# Side-chain changes in a minibinder for an archaeal YlbF family regulator

Target, a YlbF family regulator from Archaea: MEMPLSEVIDRFVIVRLKMERIKTEDKKEEYKHYKKVIEDYKKQGFNIKQEWIDKLYETNRKIWDLEHDIRKGKEGLLGLEEVGRRAIQIREINKIRIAIKNEIVEATGSGFKDIKMNHASA

Starting minibinder: SDDDDEDDEAGEEELRKLEADFKEAFEKADWDDKDKLLGMISSFAEEAKKNGLYSRFLDFLLKEML

Here is the predicted structure of the unmutated complex.
Amino acid sequence: MEMPLSEVIDRFVIVRLKMERIKTEDKKEEYKHYKKVIEDYKKQGFNIKQEWIDKLYETNRKIWDLEHDIRKGKEGLLGLEEVGRRAIQIREINKIRIAIKNEIVEATGSGFKDIKMNHASA
Amino acid sequence: SDDDDEDDEAGEEELRKLEADFKEAFEKADWDDKDKLLGMISSFAEEAKKNGLYSRFLDFLLKEML
């Protein structure tokens, strides 16, 4: 299977978040896996910019926190309108995440651009 | 507690109809009008809550729409 570098980096930061927030043993093993994949790409000569990792981590962290807020709605801790606001924010931030991934594709030539940046009619 | 299969199936169909209707509305929504978009999302969430499907609707929202 061929996994584009942009997807590898995105999964790496997502697993990093999961390891930091959930702290289970299987998340630690998954983190080690993607960390090794990143290192292998570097050894093959790919120039992986730290700013890509940092930007993807930050956008995924924001989405994580917003999703966590929406889950509070299941316990009655977040009103219906506030659930809707978080849903809209997640959608907007996901556009930024996709744009970062497309930038990585363009810079490295690894993979194809994601054309579903705005699937809803916005 | 052991004879709820028929009720579960009816609830599953109701949930699937709610999800399909929401998906269509959400994908056709005008994202430039945030107030109208919030109203649409809130209306579906309220319908889900009235039918005892709120927790499952939020799961659907998180897993499939966002």

All structures and effects described here were predicted by computation, not measured in experiments.

## Mutant 1: p.Trp31Tyr/p.Tyr54His

With p.Trp31Tyr/p.Tyr54His, the modelled interaction became weaker than in the starting design, which remained the baseline. The binder's loop residue Trp31 had rested against target Ile88 and Arg91, and its helix 3 residue Tyr54 against target Leu80. Both replacement rings were smaller and may have covered less nonpolar surface, but the mutant could not be placed reliably.

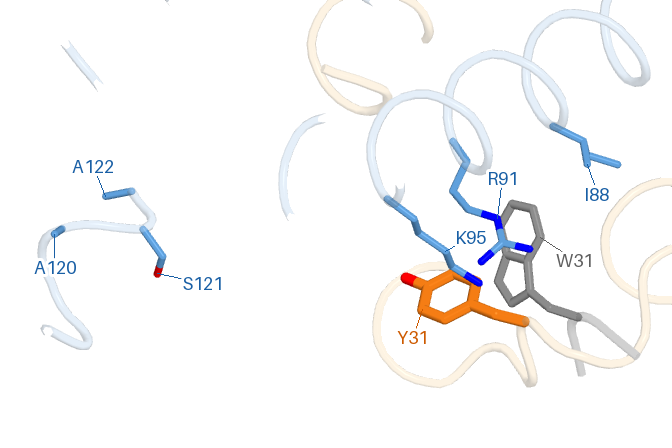
The binder's p.Trp31Tyr change near target Ile88 and Arg91, with the old side chain gray, the new one orange and target residues blue. Here and below, any dashes link polar atoms that lie close in one sampled model; the text goes by what most predictions agree on, which may be fewer bonds.

## Mutant 2: p.Glu27Tyr/p.Leu61Val

The pair p.Glu27Tyr/p.Leu61Val scored far below the baseline. Binder Glu27, in helix 1, had only grazed target residues His119 to Ser121, while Leu61, in helix 3, had met target Ala87. No dependable complex emerged. Valine is shorter and less suited to helices than leucine, though the bulky tyrosine could also have been responsible.

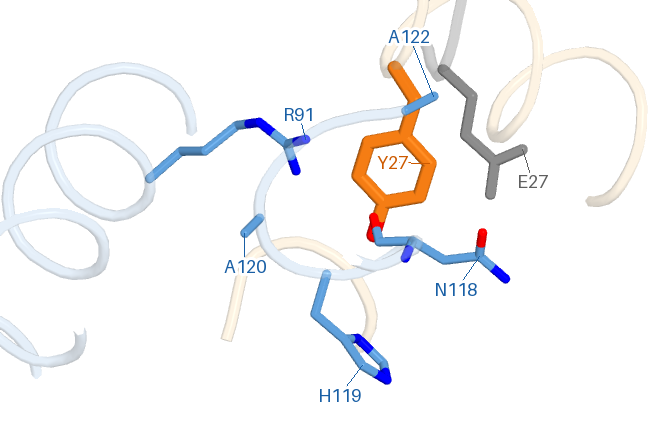
Binder p.Glu27Tyr beside target Arg91, His119 and Ala120.

## Mutant 3: p.Leu38Phe/p.Leu61Gln

Combining p.Leu38Phe/p.Leu61Gln was computed to be highly unfavorable. Leu38, in the binder's helix 2, had lain across target Gly84, Arg85 and Ile88. A rigid ring might have crowded that helix face, while glutamine at binder position 61 would have brought a polar amide to target Ala87. The binding geometry was too uncertain to check either idea.

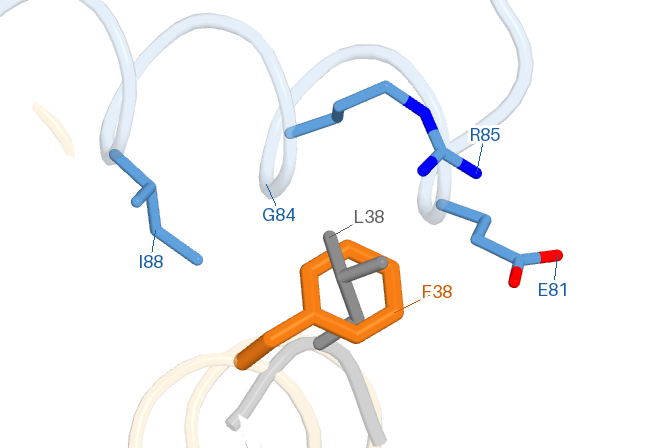
Binder p.Leu38Phe with target Glu81, Gly84, Arg85 and Ile88.

## Mutant 4: p.Asp30Leu/p.Ile41Ser

The modelled interaction weakened sharply with p.Asp30Leu/p.Ile41Ser. The binder's loop residue Asp30 had made no lasting target contact, but Ile41, in helix 2, had covered target Gly84 and Ile88. Glycine leaves a hollow that a partner's side chain can fill, and serine was plausibly too small and polar for this. The mutant's placement was unresolved.

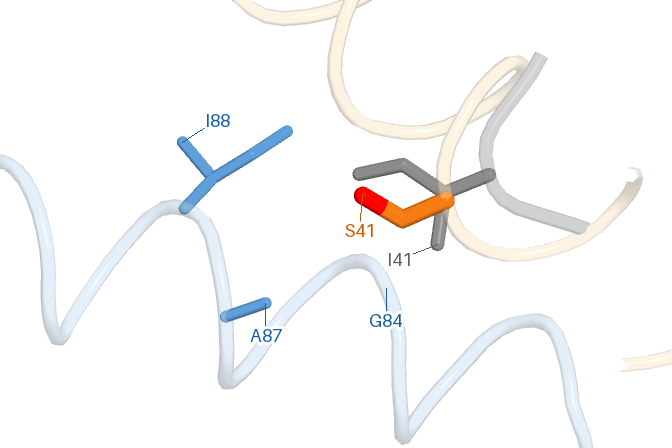
Binder p.Ile41Ser opposite target Gly84, Ala87 and Ile88.

## Mutant 5: p.Trp31Leu/p.Leu61Val

For p.Trp31Leu/p.Leu61Val, the result fell far below the baseline. Both binder positions stayed hydrophobic but shrank, facing target Ile88 and Arg91 in one case and Ala87 in the other. No trustworthy binding mode remained, suggesting that nonpolar character alone was not enough at one or both sites.

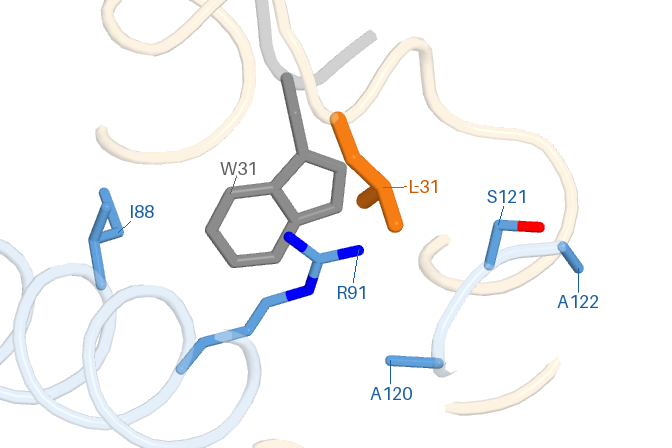
Binder p.Trp31Leu near target Ile88, Arg91 and Ala120.

## Mutant 6: p.Lys34Tyr/p.Ala45Tyr

Introducing p.Lys34Tyr/p.Ala45Tyr into helix 2 was computed to be very unfavorable. Binder Lys34 had leaned on target Ile88 and formed a salt bridge with Glu92, which uncharged tyrosine could not reproduce. Binder Ala45 had just brushed target Leu80 and may have lacked room for a ring. The new contacts could not be established.

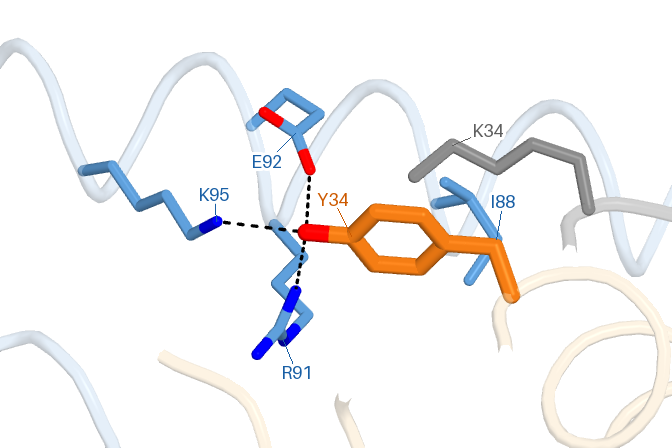
Binder p.Lys34Tyr alongside target Ile88, Arg91, Glu92 and Lys95.

## Mutant 7: p.Leu58Arg/p.Leu66Phe

The changes p.Leu58Arg/p.Leu66Phe made the modelled interaction much weaker. Leu58, in the binder's helix 3, had nestled against target Gly73, Lys74 and Val83, and the terminal Leu66 had skimmed target Ile90. Arginine would have put a bulky positive group near Lys74, a possible reason why no convincing complex formed.

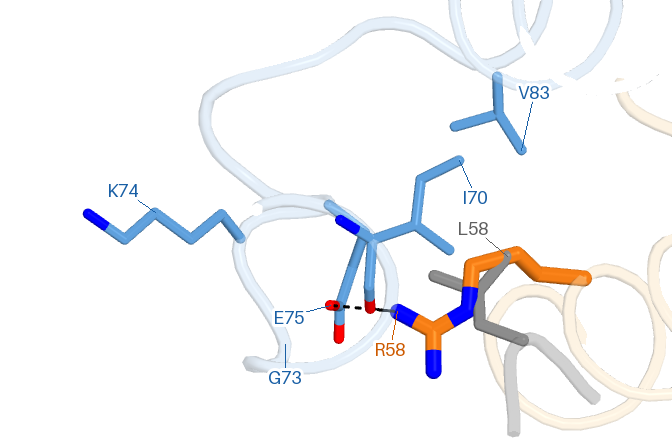
Binder p.Leu58Arg among target Ile70, Gly73, Lys74 and Val83.

## Mutant 8: p.Trp31Glu/p.Leu62Ile

Mutant p.Trp31Glu/p.Leu62Ile scored far below the baseline. Binder Leu62, in helix 3, had contacted target Glu67, Ile70 and Arg71, and isoleucine preserved its size and hydrophobicity. Glutamate was the more drastic change, removing the broad ring beside target Ile88 and Arg91. It seemed the likelier cause, although the mutant's position on the target was uncertain.

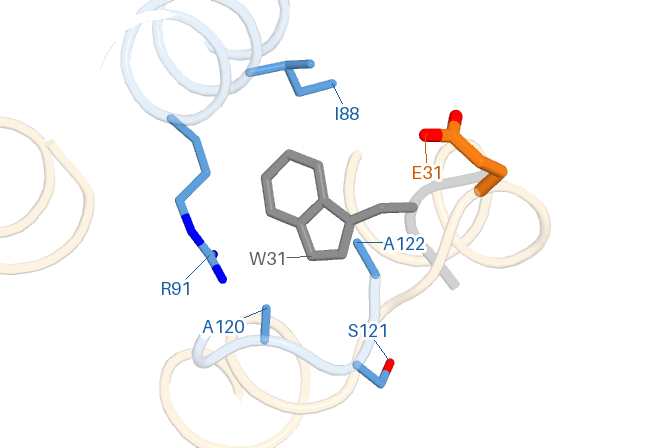
Binder p.Trp31Glu, overlaid on the earlier design's pose, near target Ile88 and Arg91.

## Mutant 9: p.Leu58Tyr/p.Leu66Gln

A much weaker modelled interaction followed p.Leu58Tyr/p.Leu66Gln, and no reliable arrangement was found. Like arginine, tyrosine at binder position 58 may have been too large for the space by target Gly73, Lys74 and Val83. Glutamine at position 66 replaced only a marginal contact with target Ile90, but its share was not isolated.

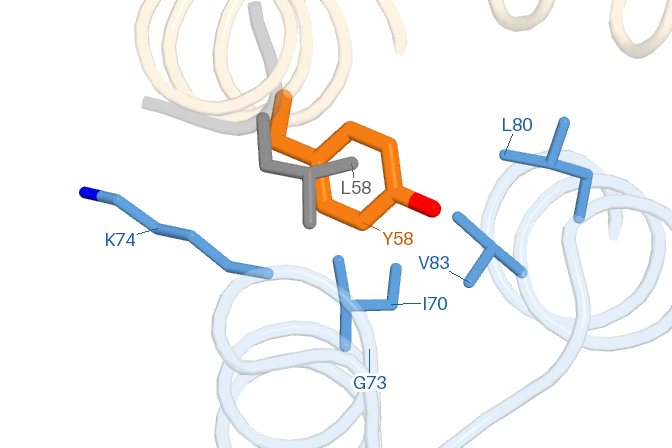
Binder p.Leu58Tyr with target Ile70, Gly73, Lys74, Leu80 and Val83.

## Mutant 10: p.Ile41Ser/p.Ser55Asp

The combination p.Ile41Ser/p.Ser55Asp was computed to be highly unfavorable. Binder Ser55, in helix 3, had touched target Lys74, which aspartate might in principle have attracted. Yet the complex was again poorly defined. Sharing Ser41 with mutant 4 strengthened the suspicion that the binder needed nonpolar cover over target Gly84 and Ile88.

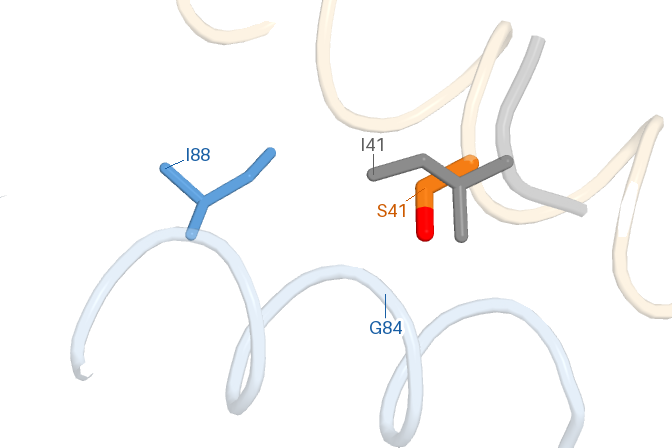
Binder p.Ile41Ser facing target Gly84 and Ile88.

## Mutant 11: p.Leu58Ser/p.Leu66Tyr

With p.Leu58Ser/p.Leu66Tyr, the design scored about level with the baseline, which was kept. Binder Ser58 touched target Ile70 instead of Gly73, Lys74 and Val83. Target Lys74 also lost its contact with binder Ser55 and its salt bridge with Asp59. Meanwhile, binder Tyr66 settled against target Ile63 and Asn94, hydrogen-bonded to Glu67 and made a backbone hydrogen bond with Asn94. Gains at the terminus apparently offset losses further up helix 3.

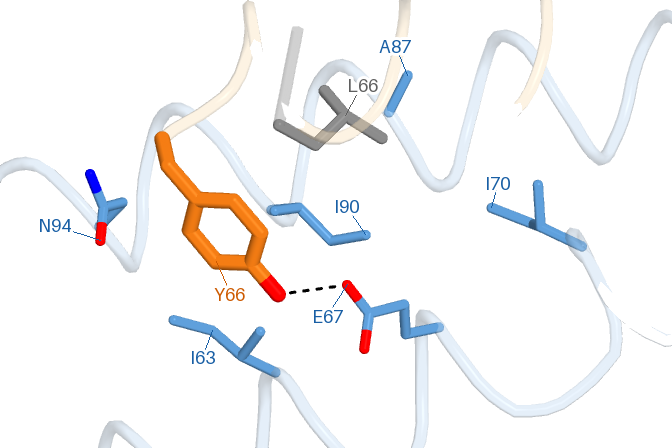
Binder p.Leu66Tyr among target Ile63, Glu67, Ile90 and Asn94.

## Mutant 12: p.Asp30Ser/p.Tyr54Arg

The modelled interaction was much weaker for p.Asp30Ser/p.Tyr54Arg, which had no clear binding orientation. Binder Asp30 had lacked a steady target partner, whereas Tyr54 had covered target Leu80. Arginine, like histidine earlier, was probably a poorer match for that nonpolar side chain, though an effect of serine on the loop remained possible.

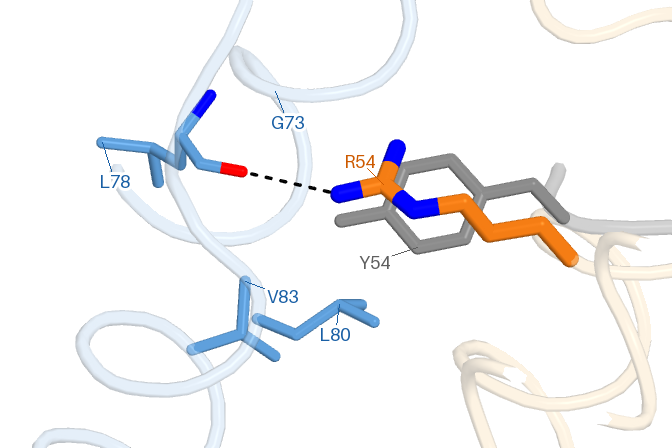
Binder p.Tyr54Arg near target Gly73, Leu78, Leu80 and Val83.

## Mutant 13: p.Leu37Met/p.Lys49Gln

The helix 2 changes p.Leu37Met/p.Lys49Gln scored far above the baseline, and both were carried forward. Binder Met37 only grazed target Ile88, where leucine had packed. Gln49 lay against target Leu80, whereas lysine had made no stable contact, and a neutral side chain may have suited that nonpolar neighbor better.

Elsewhere, binder Trp31 lost target Ile88, Leu58 gained Ile70, Met65 gained Ile90, and Leu66 formed a backbone hydrogen bond with Asn94. These shifts suggested a resettling of the binder, which could not be credited to either change alone.

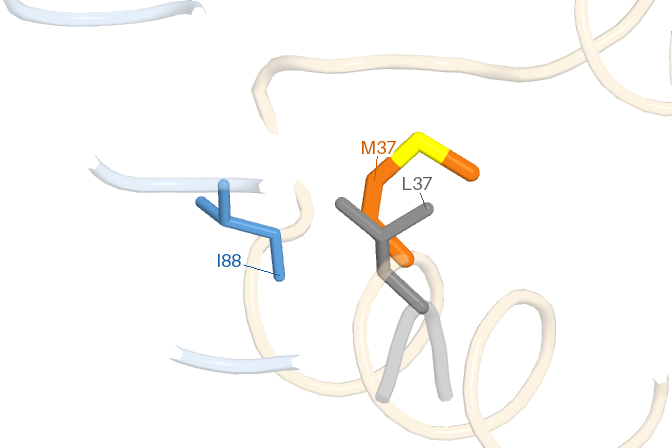
Binder p.Leu37Met next to target Ile88.

## Mutant 14: p.Asp7Asn/p.Trp31Asp

Against the new baseline, p.Asp7Asn/p.Trp31Asp was computed to be very unfavorable. Binder Asp7, in helix 1, had no regular target contact, while Trp31 still rested on target Arg91. The mutant yielded no credible complex. As with glutamate, an opposite charge seemed a poor substitute for a large ring against arginine.

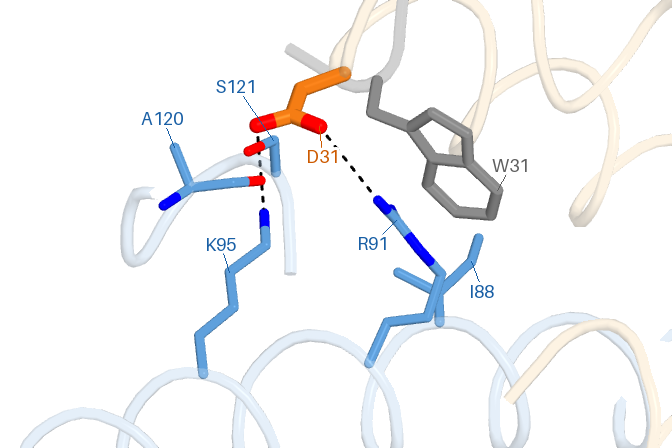
Binder p.Trp31Asp near target Ile88, Arg91 and Lys95.

## Mutant 15: p.Glu46Arg/p.Leu66Thr

The modelled interaction was essentially unchanged by p.Glu46Arg/p.Leu66Thr, so neither change was retained. Arg46, in the binder's helix 2, met target Leu80 as glutamate had, probably through the nonpolar stem both possess. Binder Thr66 gave up leucine's packing with target Ile63, Ile90 and Asn94 but kept the backbone hydrogen bond to Asn94.

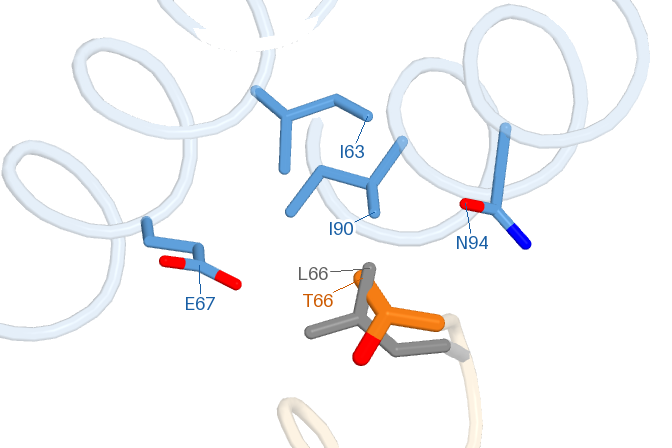
Binder p.Leu66Thr with target Ile63, Glu67, Ile90 and Asn94.

## Mutant 16: p.Phe26Leu/p.Ile41Tyr

The pair p.Phe26Leu/p.Ile41Tyr scored far below the baseline. Phe26, in the binder's helix 1, had lain against target Arg91, and leucine lacked its aromatic face. Binder Tyr41 may have overfilled the space at target Gly84 and Ile88 that serine seemed to underfill. Without a reliable placement, these explanations stayed tentative.

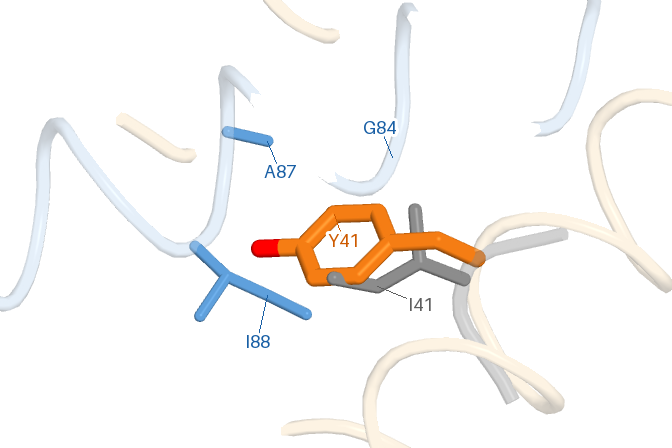
Binder p.Ile41Tyr opposite target Gly84, Ala87 and Ile88.

## Mutant 17: p.Leu62Ile/p.Leu66Thr

With p.Leu62Ile/p.Leu66Thr, the modelled interaction became stronger, and this mutant became the baseline. Binder Ile62 kept leucine's contacts with target Glu67, Ile70 and Arg71. Thr66 again shed the terminal packing, but now made backbone hydrogen bonds with target Lys116 as well as Asn94. The added bond may have helped. However, Thr66 had brought no net gain alongside Arg46, so neither change could claim the improvement alone.

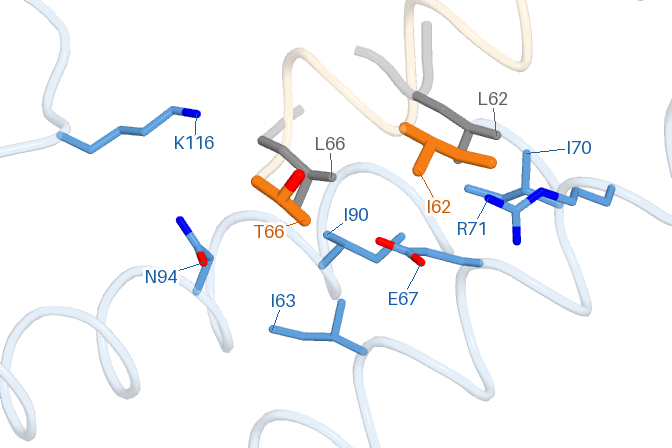
Binder p.Leu62Ile/p.Leu66Thr with target Glu67, Ile70, Arg71, Asn94 and Lys116.

## The final design

The best design, p.Leu37Met/p.Lys49Gln/p.Leu62Ile/p.Leu66Thr, scored far above the start and had a confidently predicted interface.

Final sequence: SDDDDEDDEAGEEELRKLEADFKEAFEKADWDDKDKMLGMISSFAEEAQKNGLYSRFLDFLIKEMT

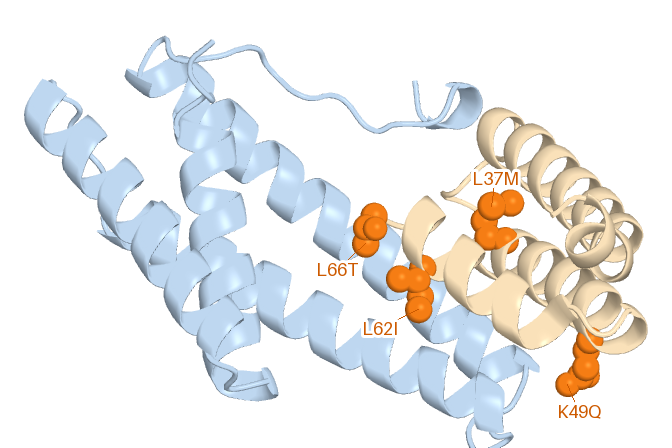
The final complex, with the target pale blue, the binder pale orange and side chains that differ from the start as orange spheres.

## What this target wants from a binder

The predictions favored medium-sized aliphatic side chains against the target's helices: binder Leu38 and Ile41 around target Ile88, Leu61 on Ala87, and Leu58 and Ile62 around Ile70. Met65 extended this cover to target Ile90. Aromatic residues were favored at the flanks, with binder Phe26 and Trp31 on target Arg91, and Tyr54 on Leu80.

Polar contacts completed the interface. Binder Asp59 paired with target Lys74, and Thr66 made backbone hydrogen bonds with Asn94 and Lys116. Binder positions 46 and 66 appeared tolerant of different side chains. Met37 and Gln49 arrived with the largest predicted gain, although neither was among the final design's main contacts.

The predictions disfavored shrinking or charging binder Trp31, replacing Tyr54 with more polar residues, shortening Leu61 or making it polar, putting serine at 41, and adding bulk at 38, 41 or 58. Because every mutant combined two changes, these preferences were inferences, firmest where a pattern recurred.